# Reshaping an antibody against a DUF4352 domain-containing protein from Nocardioides

The target is a DUF4352 domain-containing protein from Nocardioides: MRVQVDPPEQFTPSSWIERRPGAPMRLRVSVRNGTEEEWNPSQLHLRLASGFAPTEQIFDYEQDVIARPEDRVPAGGSVSFYVGYWVPDAERLSLEVDPGRGYQTTVVATGRQ

The starting antibody, heavy and light variable chains, each numbered sequentially: VH: EVQLQQSGAELVRPGASVKLSCTASGFTSRYQIIHWVKQRPEQGLEWIGRILIRFGKTEYDPSFQGKATITADTSSNTAYLELSSLTSEDTAVYYCTRKKQFEPPVMAYWGQGTSVTVSS VL: DIQMTQSPASLSASVGETVTITCRASGNINNKLAWYQQKQGKSPQLLVYNANNLADGVPSRFSGSGSGTQYSLKINSLQPEDFGSYYCQHYDPTKSWTFGGGTKLEVK

Predicted starting complex, target first:
């Protein structure tokens, strides 16, 4: 499994989203299934930390910000999606990506200077 | 390739109801938001409302409250527009639309339209 | 709610001319404005989003501009395929999904 995380970007949450402290940020995540078997993204877990602080996740389907992709990814296939969080400090971010089912967890350092 | 396929033309009597469908293909996301838009003959575009297919959550323009009912079937990725108590004012083409992934929520994809004719 | 006032309602022009269609919002819409083209008997098609970004495949003779409450669509060197109707739209999920009244562009 190979994971790519694009630099975070601020976005405007839709009217359905209750505002929380911090800046609304989304990150585009791409996962390539380099294994010989189909991957079920229902096992995917993501967690963003702002420095050492936890962040609250945003689900904003108007802005393509979701919990996880829902379609199974065939061997050799890829998927790309946004995840979103209320971020108190965008300078130092750490995204933990756990594809599940015994795959290794990837931690990606990202953020603004 | 993304397509929005709408149901066929309807000829209906005043006072009846009609239910139109819009099926999205080329994507498999259950987080789709489908908008419905009305266009009367020789007139402009009117937003009716929208539905988030996965959760059935709807929003309507106030002028269509009580006239229009939007529903969805998540398993078939289909949105429905039901129009009740039809009058000549309901004679129009009805479009479904949606945005492109990773782009602002503009109406990038349009169905072919469904013509509804209400005749006395 | 935001109201969109589009002008002119109709416009006659010849091939090769430059035309401008305007759209005024009742309040600041922060460039959350799209332009659509609709040819006779066809579905509308997206031309411009975010006030000044051309959608994929749209010819460069189209351009959008404006800010705040005042927005314009300009068509340079009008071509035969450009005749039809044009609509602006405010698209803000927090406020409204309002279309302008439309502009019918006819051959002179």
């Amino acid at each position: 499994m190979r994971v790519q995380v694009d630099p975070p970007e601020q976005f405007t949450p839709s009217s359905w989203i209750e505002r929380r402290p911090g800046a609304p940020m989304r990150l585009r995540v791409s996962v390539r299934n380099g294994t010989e078997e189909e991957w079920n993204p229902s096992q995917l877990h993501l967690r963003l930390a702002s420095g050492f602080a936890p962040t609250e996740q945003i689900f904003d389907y108007e802005q393509d910000v979701i919990a996880r992709p829902e379609d199974r990814v065939p061997a050799g296939g890829s998927v790309s999606f946004y995840v979103g969080y209320w971020v108190p400090d965008a300078e130092r971010l750490s995204l933990e990506v756990d594809p599940g089912r015994g795959y290794q967890t990837t931690v990606v350092a990202t953020g603004r200077q | 390739e993304v397509q929005l396929q709408q149901s066929g033309a309807e000829l209906v009597r005043p006072g009846a109801s009609v239910k139109l469908s819009c099926t999205a293909s080329g994507f498999t996301s259950r987080y789709q938001i489908i908008h419905w838009v009305k266009q009367r003959p020789e007139q402009g575009l009117e937003w009716i409302g929208r539905i988030l297919i996965r959760f059935g959550k709807t929003e309507y323009d106030p002028s269509f409250q009580g006239k229009a009912t939007i529903t969805a079937d998540t398993s078939s990725n289909t949105a429905y527009l039901e129009l009740s108590s039809l009058t000549s004012e309901d004679t129009a083409v009805y479009y479904c639309t949606r945005k492109k992934q990773f782009e602002p929520p503009v109406m990038a994809y349009w169905g072919q339209g469904t013509s509804v004719t209400v005749s006395s | 709610d935001i109201q969109m006032t589009q002008s002119p309602a109709s416009l006659s022009a010849s091939v090769g001319e430059t035309v401008t269609i305007t759209c005024r919002a009742s309040g600041n819409i922060n460039n959350k404005l799209a332009w659509y083209q609709q040819k006779q008997g066809k579905s509308p098609q997206l031309l411009v989003y975010n006030a000044n970004n051309l959608a994929d495949g749209v010819p460069s003779r189209f351009s959008g501009s404006g800010s705040g409450t005042q927005y314009s669509l300009k068509i340079n060197s009008l071509q035969p395929e450009d005749f039809g109707s044009y609509y602006c739209q405010h698209y803000d999920p927090t406020k409204s999904w309002t279309f302008g009244g439309g502009t019918k562009l006819e051959v002179k």

Every structure and outcome described here was computed by a structure prediction model, and none has been checked at the bench.

1. This design combined three heavy-chain changes: Arg30→Tyr and Tyr31→Asn in CDR-H1, and Lys57→Phe in CDR-H2. Status: predicted affinity strongly diminished versus the starting design, which remained the parent. There, heavy Arg30 formed a salt bridge with target Glu70, heavy Tyr31 packed on target Tyr61, Ile66 and Glu70 and hydrogen-bonded to Glu70, and heavy Lys57 lay against target Trp16. The model found no reliable placement for the new version. Losing a positive charge opposite Glu70 probably hurt, though the three changes can't be separated.

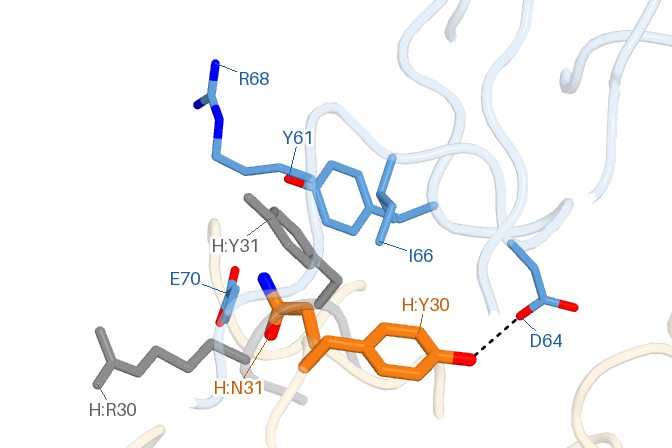
Heavy Arg30→Tyr and Tyr31→Asn near target Tyr61, Ile66 and Glu70, with old side chains in gray, new ones in orange and target residues in blue. Here and below, any dashes link polar atoms that lie close in one sampled model; the description keeps to bonds found in a majority of the models.

2. Next came heavy Tyr31→Met in CDR-H1, heavy Phe102→Tyr in CDR-H3 and light Thr94→Ile in CDR-L3. The variant behaved as a badly compromised binder in the prediction, so the parent stayed put. Heavy Phe102 had packed on target Arg28, Ser80, Phe81 and Tyr82, while its backbone hydrogen-bonded to target Asp64. Light Thr94 had rested on target Ser14 and Ser15. The new complex had no trustworthy pose. One plausible factor is that methionine lacks the aromatic ring that heavy Tyr31 offered target Tyr61.

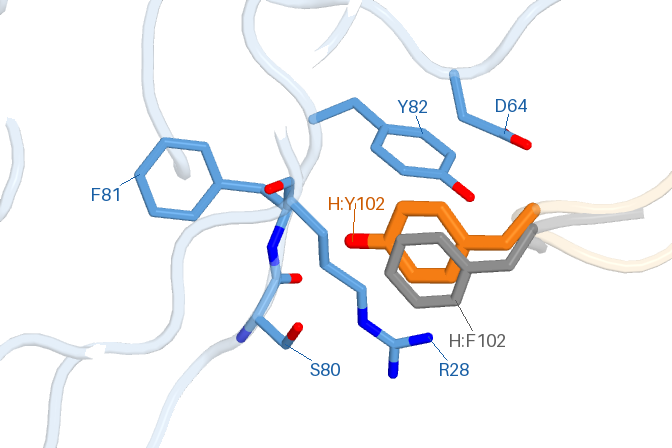
Heavy Phe102→Tyr, laid onto the earlier design's pose, beside target Arg28, Asp64, Ser80, Phe81 and Tyr82.

3. Here the changes were heavy Phe55→Pro and Glu59→Asn in CDR-H2, with light Pro93→Ser in CDR-L3. Against the target, the prediction was strongly unfavorable, and nothing was carried forward. In the parent, heavy Phe55 packed on target Tyr61, and heavy Glu59 made only slight contact with target Trp16. Light Pro93 packed on target Ser14 and Glu62, with a backbone hydrogen bond to Ser15. The variant's own contacts could not be read with confidence. Proline lacks the aromatic ring that phenylalanine offered Tyr61, which may have contributed.

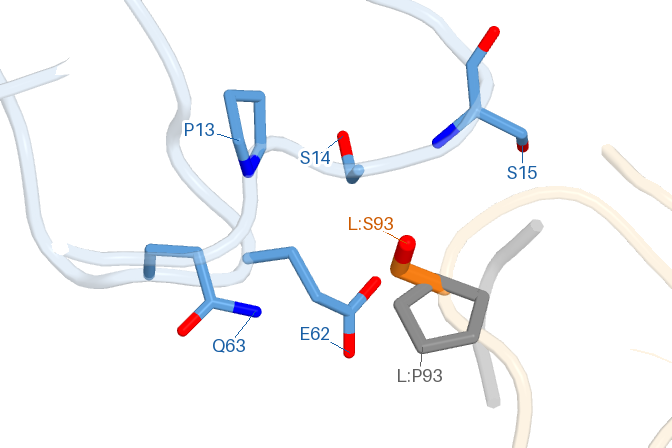
Light Pro93→Ser, laid onto the earlier design's pose, near target Ser14, Ser15 and Glu62.

4. This design carried heavy Ile33→Thr in CDR-H1, heavy Phe102→Met in CDR-H3 and light Thr94→Ser in CDR-L3. I'd call it a predicted winner for binding the target, and all three changes passed into the new parent. Heavy Thr33 still packed on target Glu62. Heavy Met102 kept the backbone hydrogen bond to target Asp64 and packed on Asp64, Phe81 and Tyr82, while light Ser94 made only light contact with the target. Heavy Arg50 gained a hydrogen bond to target Ser15, but heavy Tyr31 lost its hydrogen bond to Glu70 and light Pro93 its backbone bond to Ser15. The contacts alone don't explain the gain.

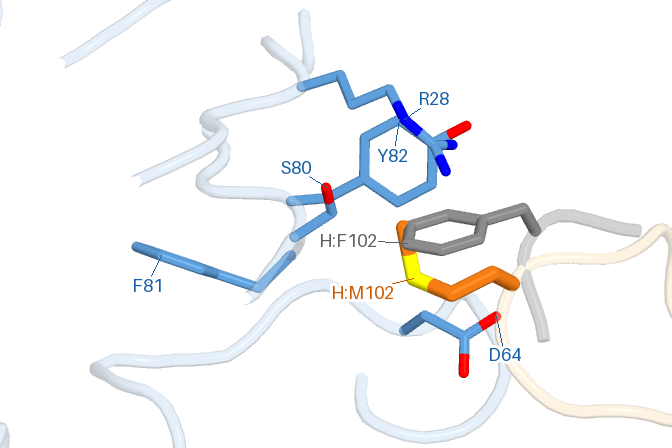
Heavy Phe102→Met beside target Asp64, Phe81 and Tyr82.

5. Three heavy-chain changes followed: Tyr31→His in CDR-H1, Phe55→His in CDR-H2 and Pro105→Leu in CDR-H3. This variant was predicted to bind the target more favorably than the parent and replaced it, all changes included. Heavy His31 packed on target Tyr61 and hydrogen-bonded to Glu70, and heavy His55 still packed on Tyr61. Heavy Pro105 had only grazed target Gln63, whereas Leu105 packed on both Glu62 and Gln63. Heavy Thr33 also gained a hydrogen bond to Glu62. Leucine's larger nonpolar side chain may have helped, but the credit is shared.

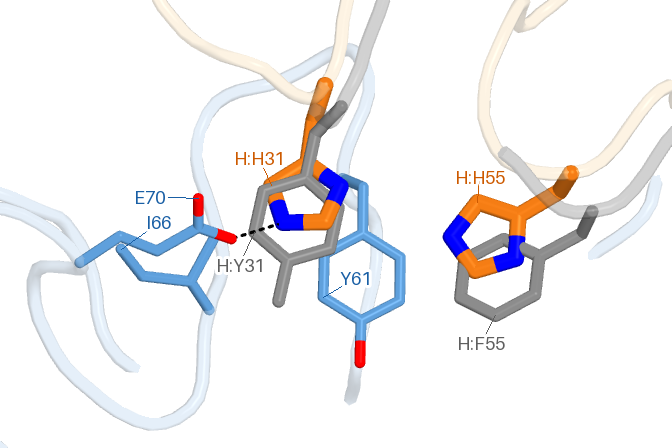
Heavy Tyr31→His and Phe55→His around target Tyr61 and Glu70.

6. The heavy chain was changed again, with His31→Tyr in CDR-H1, Arg54→Leu in CDR-H2 and Gln101→Thr in CDR-H3. Status: predicted affinity about the same as the parent's, so the parent was kept. Heavy Tyr31 packed on target Tyr61 and Glu70 but without the hydrogen bond that His31 had made. Heavy Leu54 lost the salt bridge between Arg54 and target Glu70, and residue 101 made only marginal contact with target Asp64 either way. Heavy Arg30, also positively charged and close to Glu70, may have cushioned the loss.

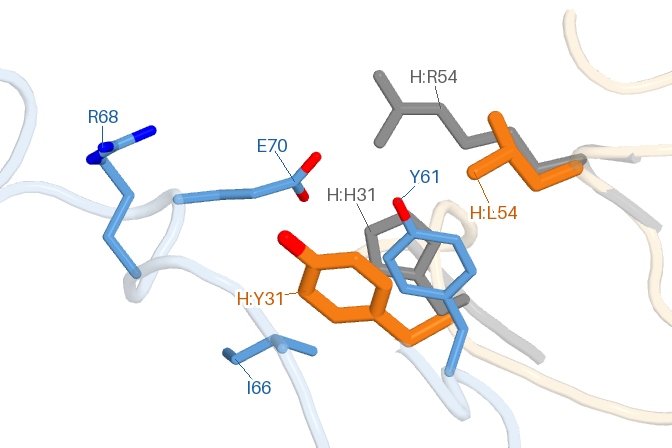
Heavy His31→Tyr and Arg54→Leu near target Tyr61 and Glu70.

7. Heavy Leu52→Tyr in CDR-H2, heavy Leu105→Arg in CDR-H3 and light Pro93→Gln in CDR-L3 were tried together. The variant behaved as a far weaker binder in the prediction, and the parent was unchanged. In that parent, heavy Leu52 packed on target Trp16 and Glu62, and heavy Leu105 on Glu62 and Gln63. Light Pro93 packed on target Thr12 and Gln63 and shared a backbone-to-backbone hydrogen bond with Ser15. With no dependable pose, the replacements' contacts are unknown. Tyrosine's extra bulk at position 52 may have fitted poorly.

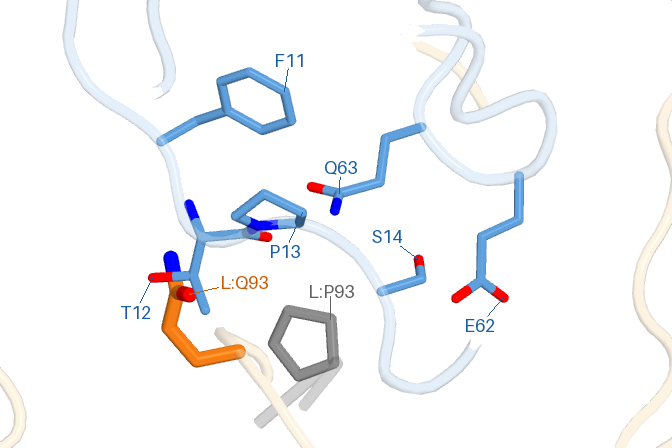
Light Pro93→Gln, laid onto the earlier design's pose, near target Thr12, Ser14 and Gln63.

8. This design brought heavy Arg30→Pro in CDR-H1, heavy Lys99→Thr in CDR-H3 and light Pro93→Leu in CDR-L3. Against the target, the prediction was heavily unfavorable, and the parent stood. Heavy Arg30 had formed salt bridges with target Glu70 and Asp71, and heavy Lys99 with target Asp64. The model could not place the variant reliably. Removing two positive charges that faced acidic residues is a likely contributor, although light Pro93 changed as well.

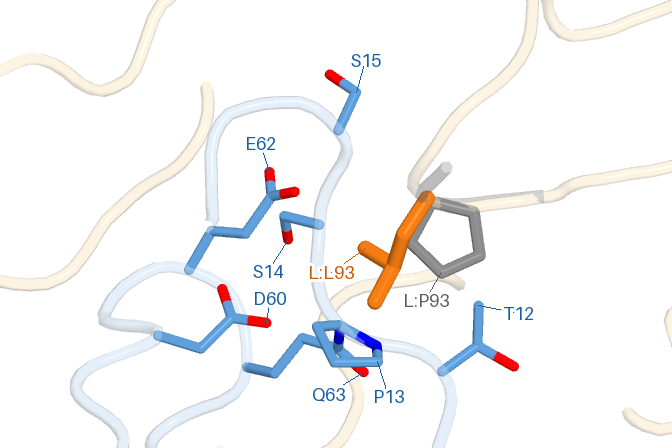
Light Pro93→Leu, laid onto the earlier design's pose, near target Thr12, Ser15 and Gln63.

9. Heavy Leu52→Asp in CDR-H2, heavy Lys99→Trp in CDR-H3 and light Pro93→Tyr in CDR-L3 made up the next set. I'd call it a clear predicted loser for binding the target, and the parent carried on. Heavy Leu52 had packed on target Trp16 and Glu62, heavy Lys99 had paired with target Asp64, and light Pro93 had kept its contacts with Thr12, Ser15 and Gln63. Again, no pose could be trusted. Aspartate at position 52 would put a negative charge near Glu62, which probably repelled it.

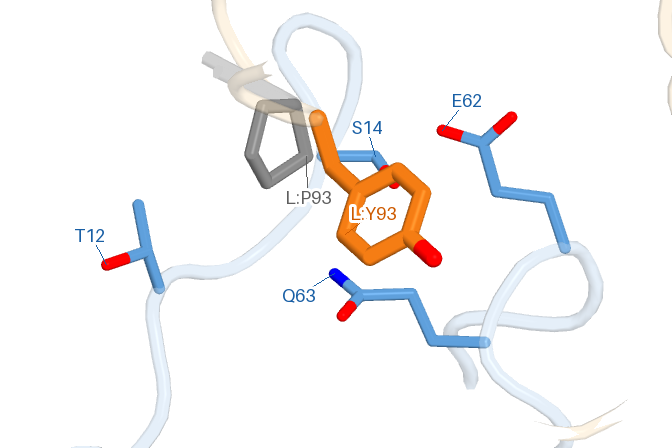
Light Pro93→Tyr, laid onto the earlier design's pose, near target Thr12, Glu62 and Gln63.

10. Heavy Arg30→Lys in CDR-H1 and heavy Leu105→Ile in CDR-H3 were joined by light Pro93→Tyr in CDR-L3. The model predicted far less favorable binding than for the parent, which stayed in place. Heavy Lys30 merely brushed target Glu70, with no salt bridge to it or Asp71. Heavy Ile105 touched target Glu62 and Gln63 only lightly. Light Tyr93 packed on Gln63 but lost Thr12 and the backbone bond to Ser15. Keeping a positive charge at position 30 was apparently not enough here.

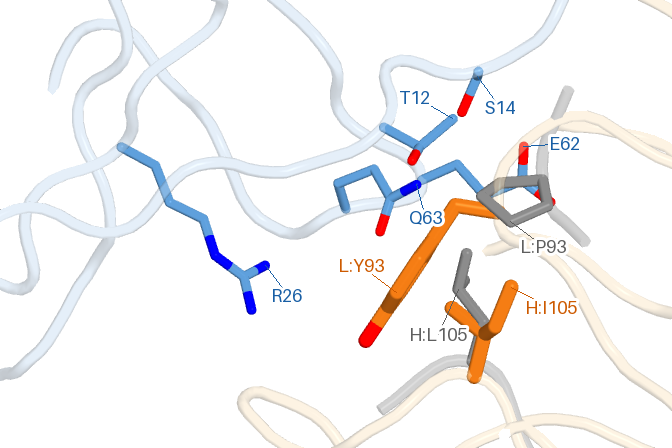
Light Pro93→Tyr and heavy Leu105→Ile near target Thr12, Glu62 and Gln63.

11. Three more heavy-chain changes were combined: Arg30→Tyr in CDR-H1, Glu59→Phe in CDR-H2 and Leu105→Asn in CDR-H3. Status: predicted affinity sharply diminished, with the parent retained. The antibody shifted on the target. Heavy Tyr30 scarcely reached target Glu70, heavy Phe59 traded a hydrogen bond to target Ser15 for packing on Trp16, and heavy Asn105 hydrogen-bonded to Gln63 instead of packing there. Heavy His31 also lost its bond to Glu70. Uncharged Tyr30 could not form the salt bridges of Arg30, a probable part of the decline.

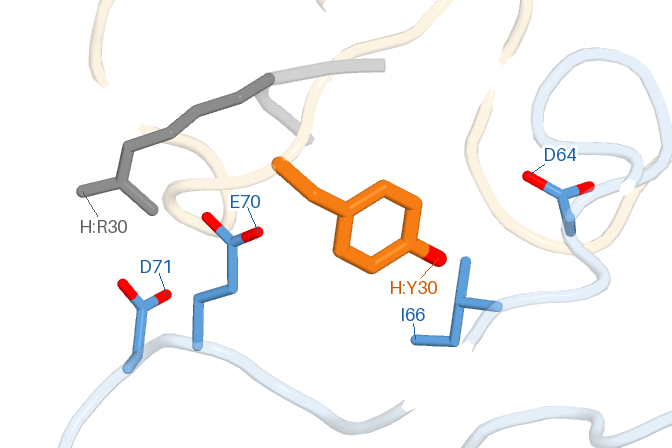
Heavy Arg30→Tyr near target Glu70 and Asp71.

12. This heavy-chain set was Thr28→Glu and His31→Tyr in CDR-H1, with His55→Phe in CDR-H2. The variant behaved as an improved binder in the prediction and became the parent with all three changes. Heavy Tyr31 packed on target Tyr61, Ile66 and Glu70 while keeping a hydrogen bond to Glu70. Heavy Phe55 packed on Tyr61, as His55 had. Heavy residue 28 made no lasting contact before or after, so its part is unexplained. The added packing of Tyr31 on nonpolar Ile66 may have helped.

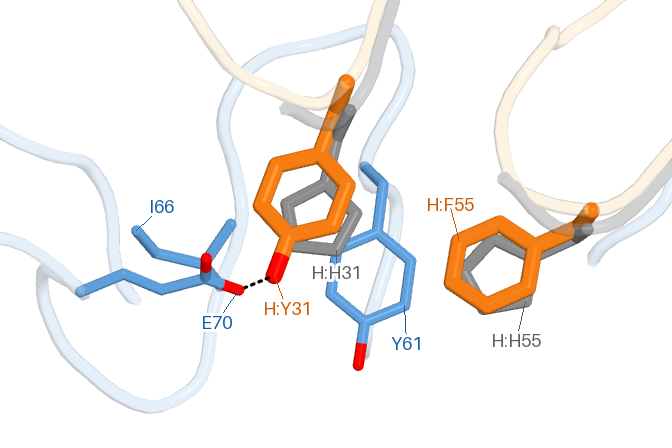
Heavy His31→Tyr and His55→Phe around target Tyr61, Ile66 and Glu70.

13. Isoleucine went into three heavy-chain positions: Thr33→Ile in CDR-H1, Thr58→Ile in CDR-H2 and Leu105→Ile in CDR-H3. Against the target, the prediction was unfavorable, and the parent was kept. Heavy Ile33 packed on target Trp16 and Glu62 but lost the hydrogen bond from Thr33 to Glu62, as expected for a nonpolar side chain. Heavy Ile58 kept its backbone bond to Trp16. Heavy Ile105 only skimmed Glu62 and Gln63, and heavy Met102 no longer packed on target Arg28 and Ser80.

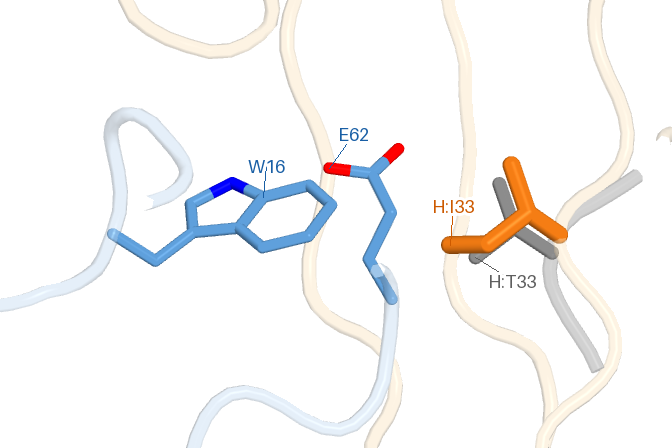
Heavy Thr33→Ile beside target Trp16 and Glu62.

14. Heavy Thr58→Ile and Glu59→Leu in CDR-H2 were paired with light Ser94→Asn in CDR-L3. I'd call this design a decided loser for binding the target, going by the prediction, and the parent remained. Light Asn94 gained a hydrogen bond to the backbone of target Ser15 and packed on that residue. Yet heavy Ile58 lost its backbone bond to target Trp16, and heavy Leu59, which cannot hydrogen-bond through its side chain, lost the link from Glu59 to Ser15. Those losses may have outweighed the gain.

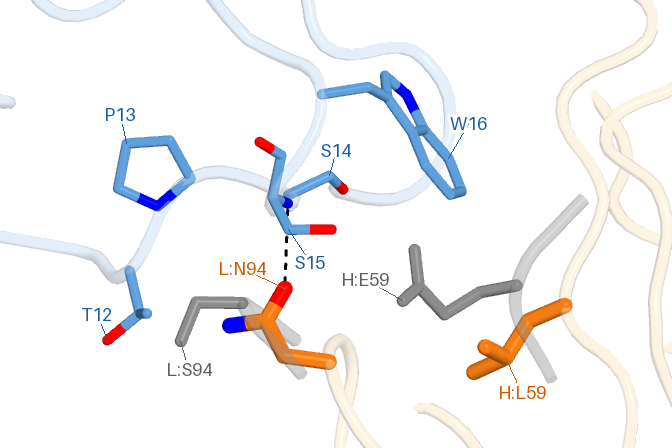
Light Ser94→Asn and heavy Glu59→Leu near target Ser15 and Trp16.

15. The changes here were heavy Arg50→Asn in CDR-H2, heavy Met102→Trp in CDR-H3 and light Trp97→Asn in CDR-L3. The variant was predicted to bind much less favorably than the parent, which was left as it was. Heavy Arg50 had packed on target Trp16 and Glu62 and formed a salt bridge with Glu62. Heavy Met102 had packed on target Arg28, Asp64, Ser80, Phe81 and Tyr82, while light Trp97 only brushed Glu62. No sound pose emerged. Asparagine is uncharged and could not restore the Glu62 salt bridge, a likely part of the trouble.

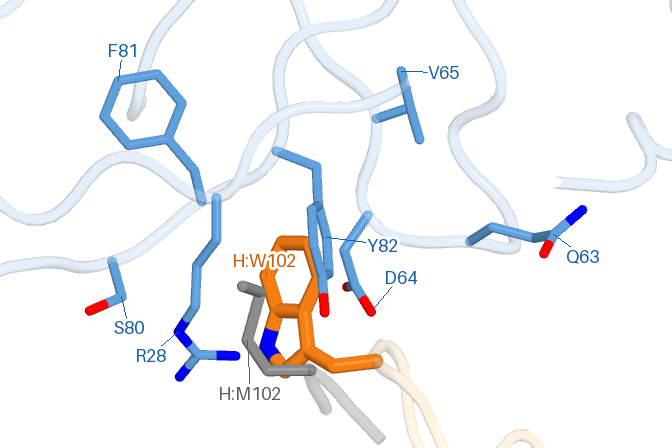
Heavy Met102→Trp, laid onto the earlier design's pose, beside target Arg28, Asp64, Phe81 and Tyr82.

16. The next set was all heavy chain: Arg54→Glu and Phe55→His in CDR-H2, and Leu105→Asp in CDR-H3. Status: predicted affinity greatly diminished versus the parent, which was kept. Heavy Glu54 lost the salt bridge with target Glu70, and two negative charges there probably repelled each other. Heavy His55 still packed on target Tyr61. Heavy Asp105 hydrogen-bonded to Gln63 but gave up Leu105's packing on Glu62 and Gln63.

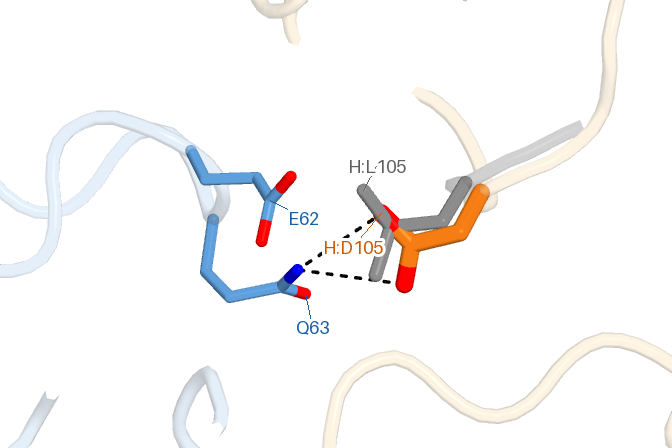
Heavy Leu105→Asp near target Glu62 and Gln63.

The best design overall was the twelfth, predicted to bind far better than the start. It differs by heavy Thr28→Glu, Ile33→Thr, Phe102→Met and Pro105→Leu, and light Thr94→Ser; heavy Tyr31 and Phe55 ended as they began.

Its heavy and light chains: VH: EVQLQQSGAELVRPGASVKLSCTASGFESRYQTIHWVKQRPEQGLEWIGRILIRFGKTEYDPSFQGKATITADTSSNTAYLELSSLTSEDTAVYYCTRKKQMEPLVMAYWGQGTSVTVSS VL: DIQMTQSPASLSASVGETVTITCRASGNINNKLAWYQQKQGKSPQLLVYNANNLADGVPSRFSGSGSGTQYSLKINSLQPEDFGSYYCQHYDPSKSWTFGGGTKLEVK

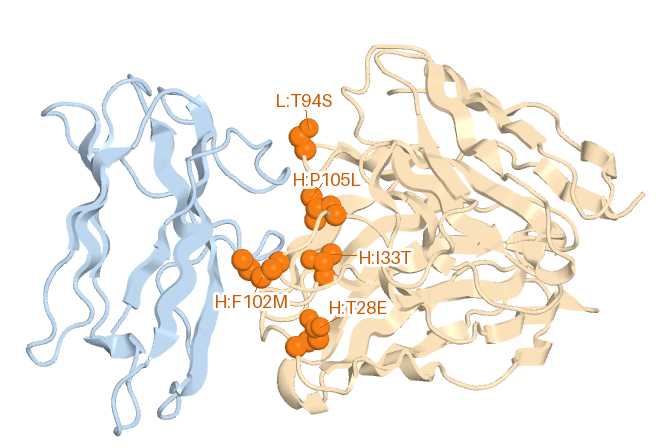
The whole final complex, with the target in pale blue, the antibody in pale orange and the side chains that differ from the start as orange spheres.

## What this target wants from a binder

The predictions favor positive charge against the target's acidic residues: heavy Arg30 for Glu70 and Asp71, Arg50 for Glu62, and Lys99 for Asp64. Every design that altered one of these fell far behind, even with lysine at 30, though always alongside other changes. Heavy Arg54 looks more forgiving: leucine was tolerated in one set, while glutamate appeared in a much weaker one.

Next to target Tyr61, the predictions favor an aromatic side chain at heavy 31 and 55. Tyrosine or histidine served at 31, phenylalanine or histidine at 55. Heavy 52 and 105 seem to suit leucine, and polar or charged replacements there came only in poor designs, as did isoleucine at 105. Methionine at heavy 102 appeared in the better designs, tyrosine and tryptophan there in poor ones. Threonine at heavy 33 can add a hydrogen bond to Glu62.

Light Pro93 and heavy Glu59 are best left alone, since every set that changed either was predicted to do much worse. Small serine at light 94 is a reasonable choice, with its own effect unproven. Above all, the predictions advise against placing negative charge near Glu62 or Glu70, or giving up the salt bridges of heavy Arg30, Arg50 and Lys99.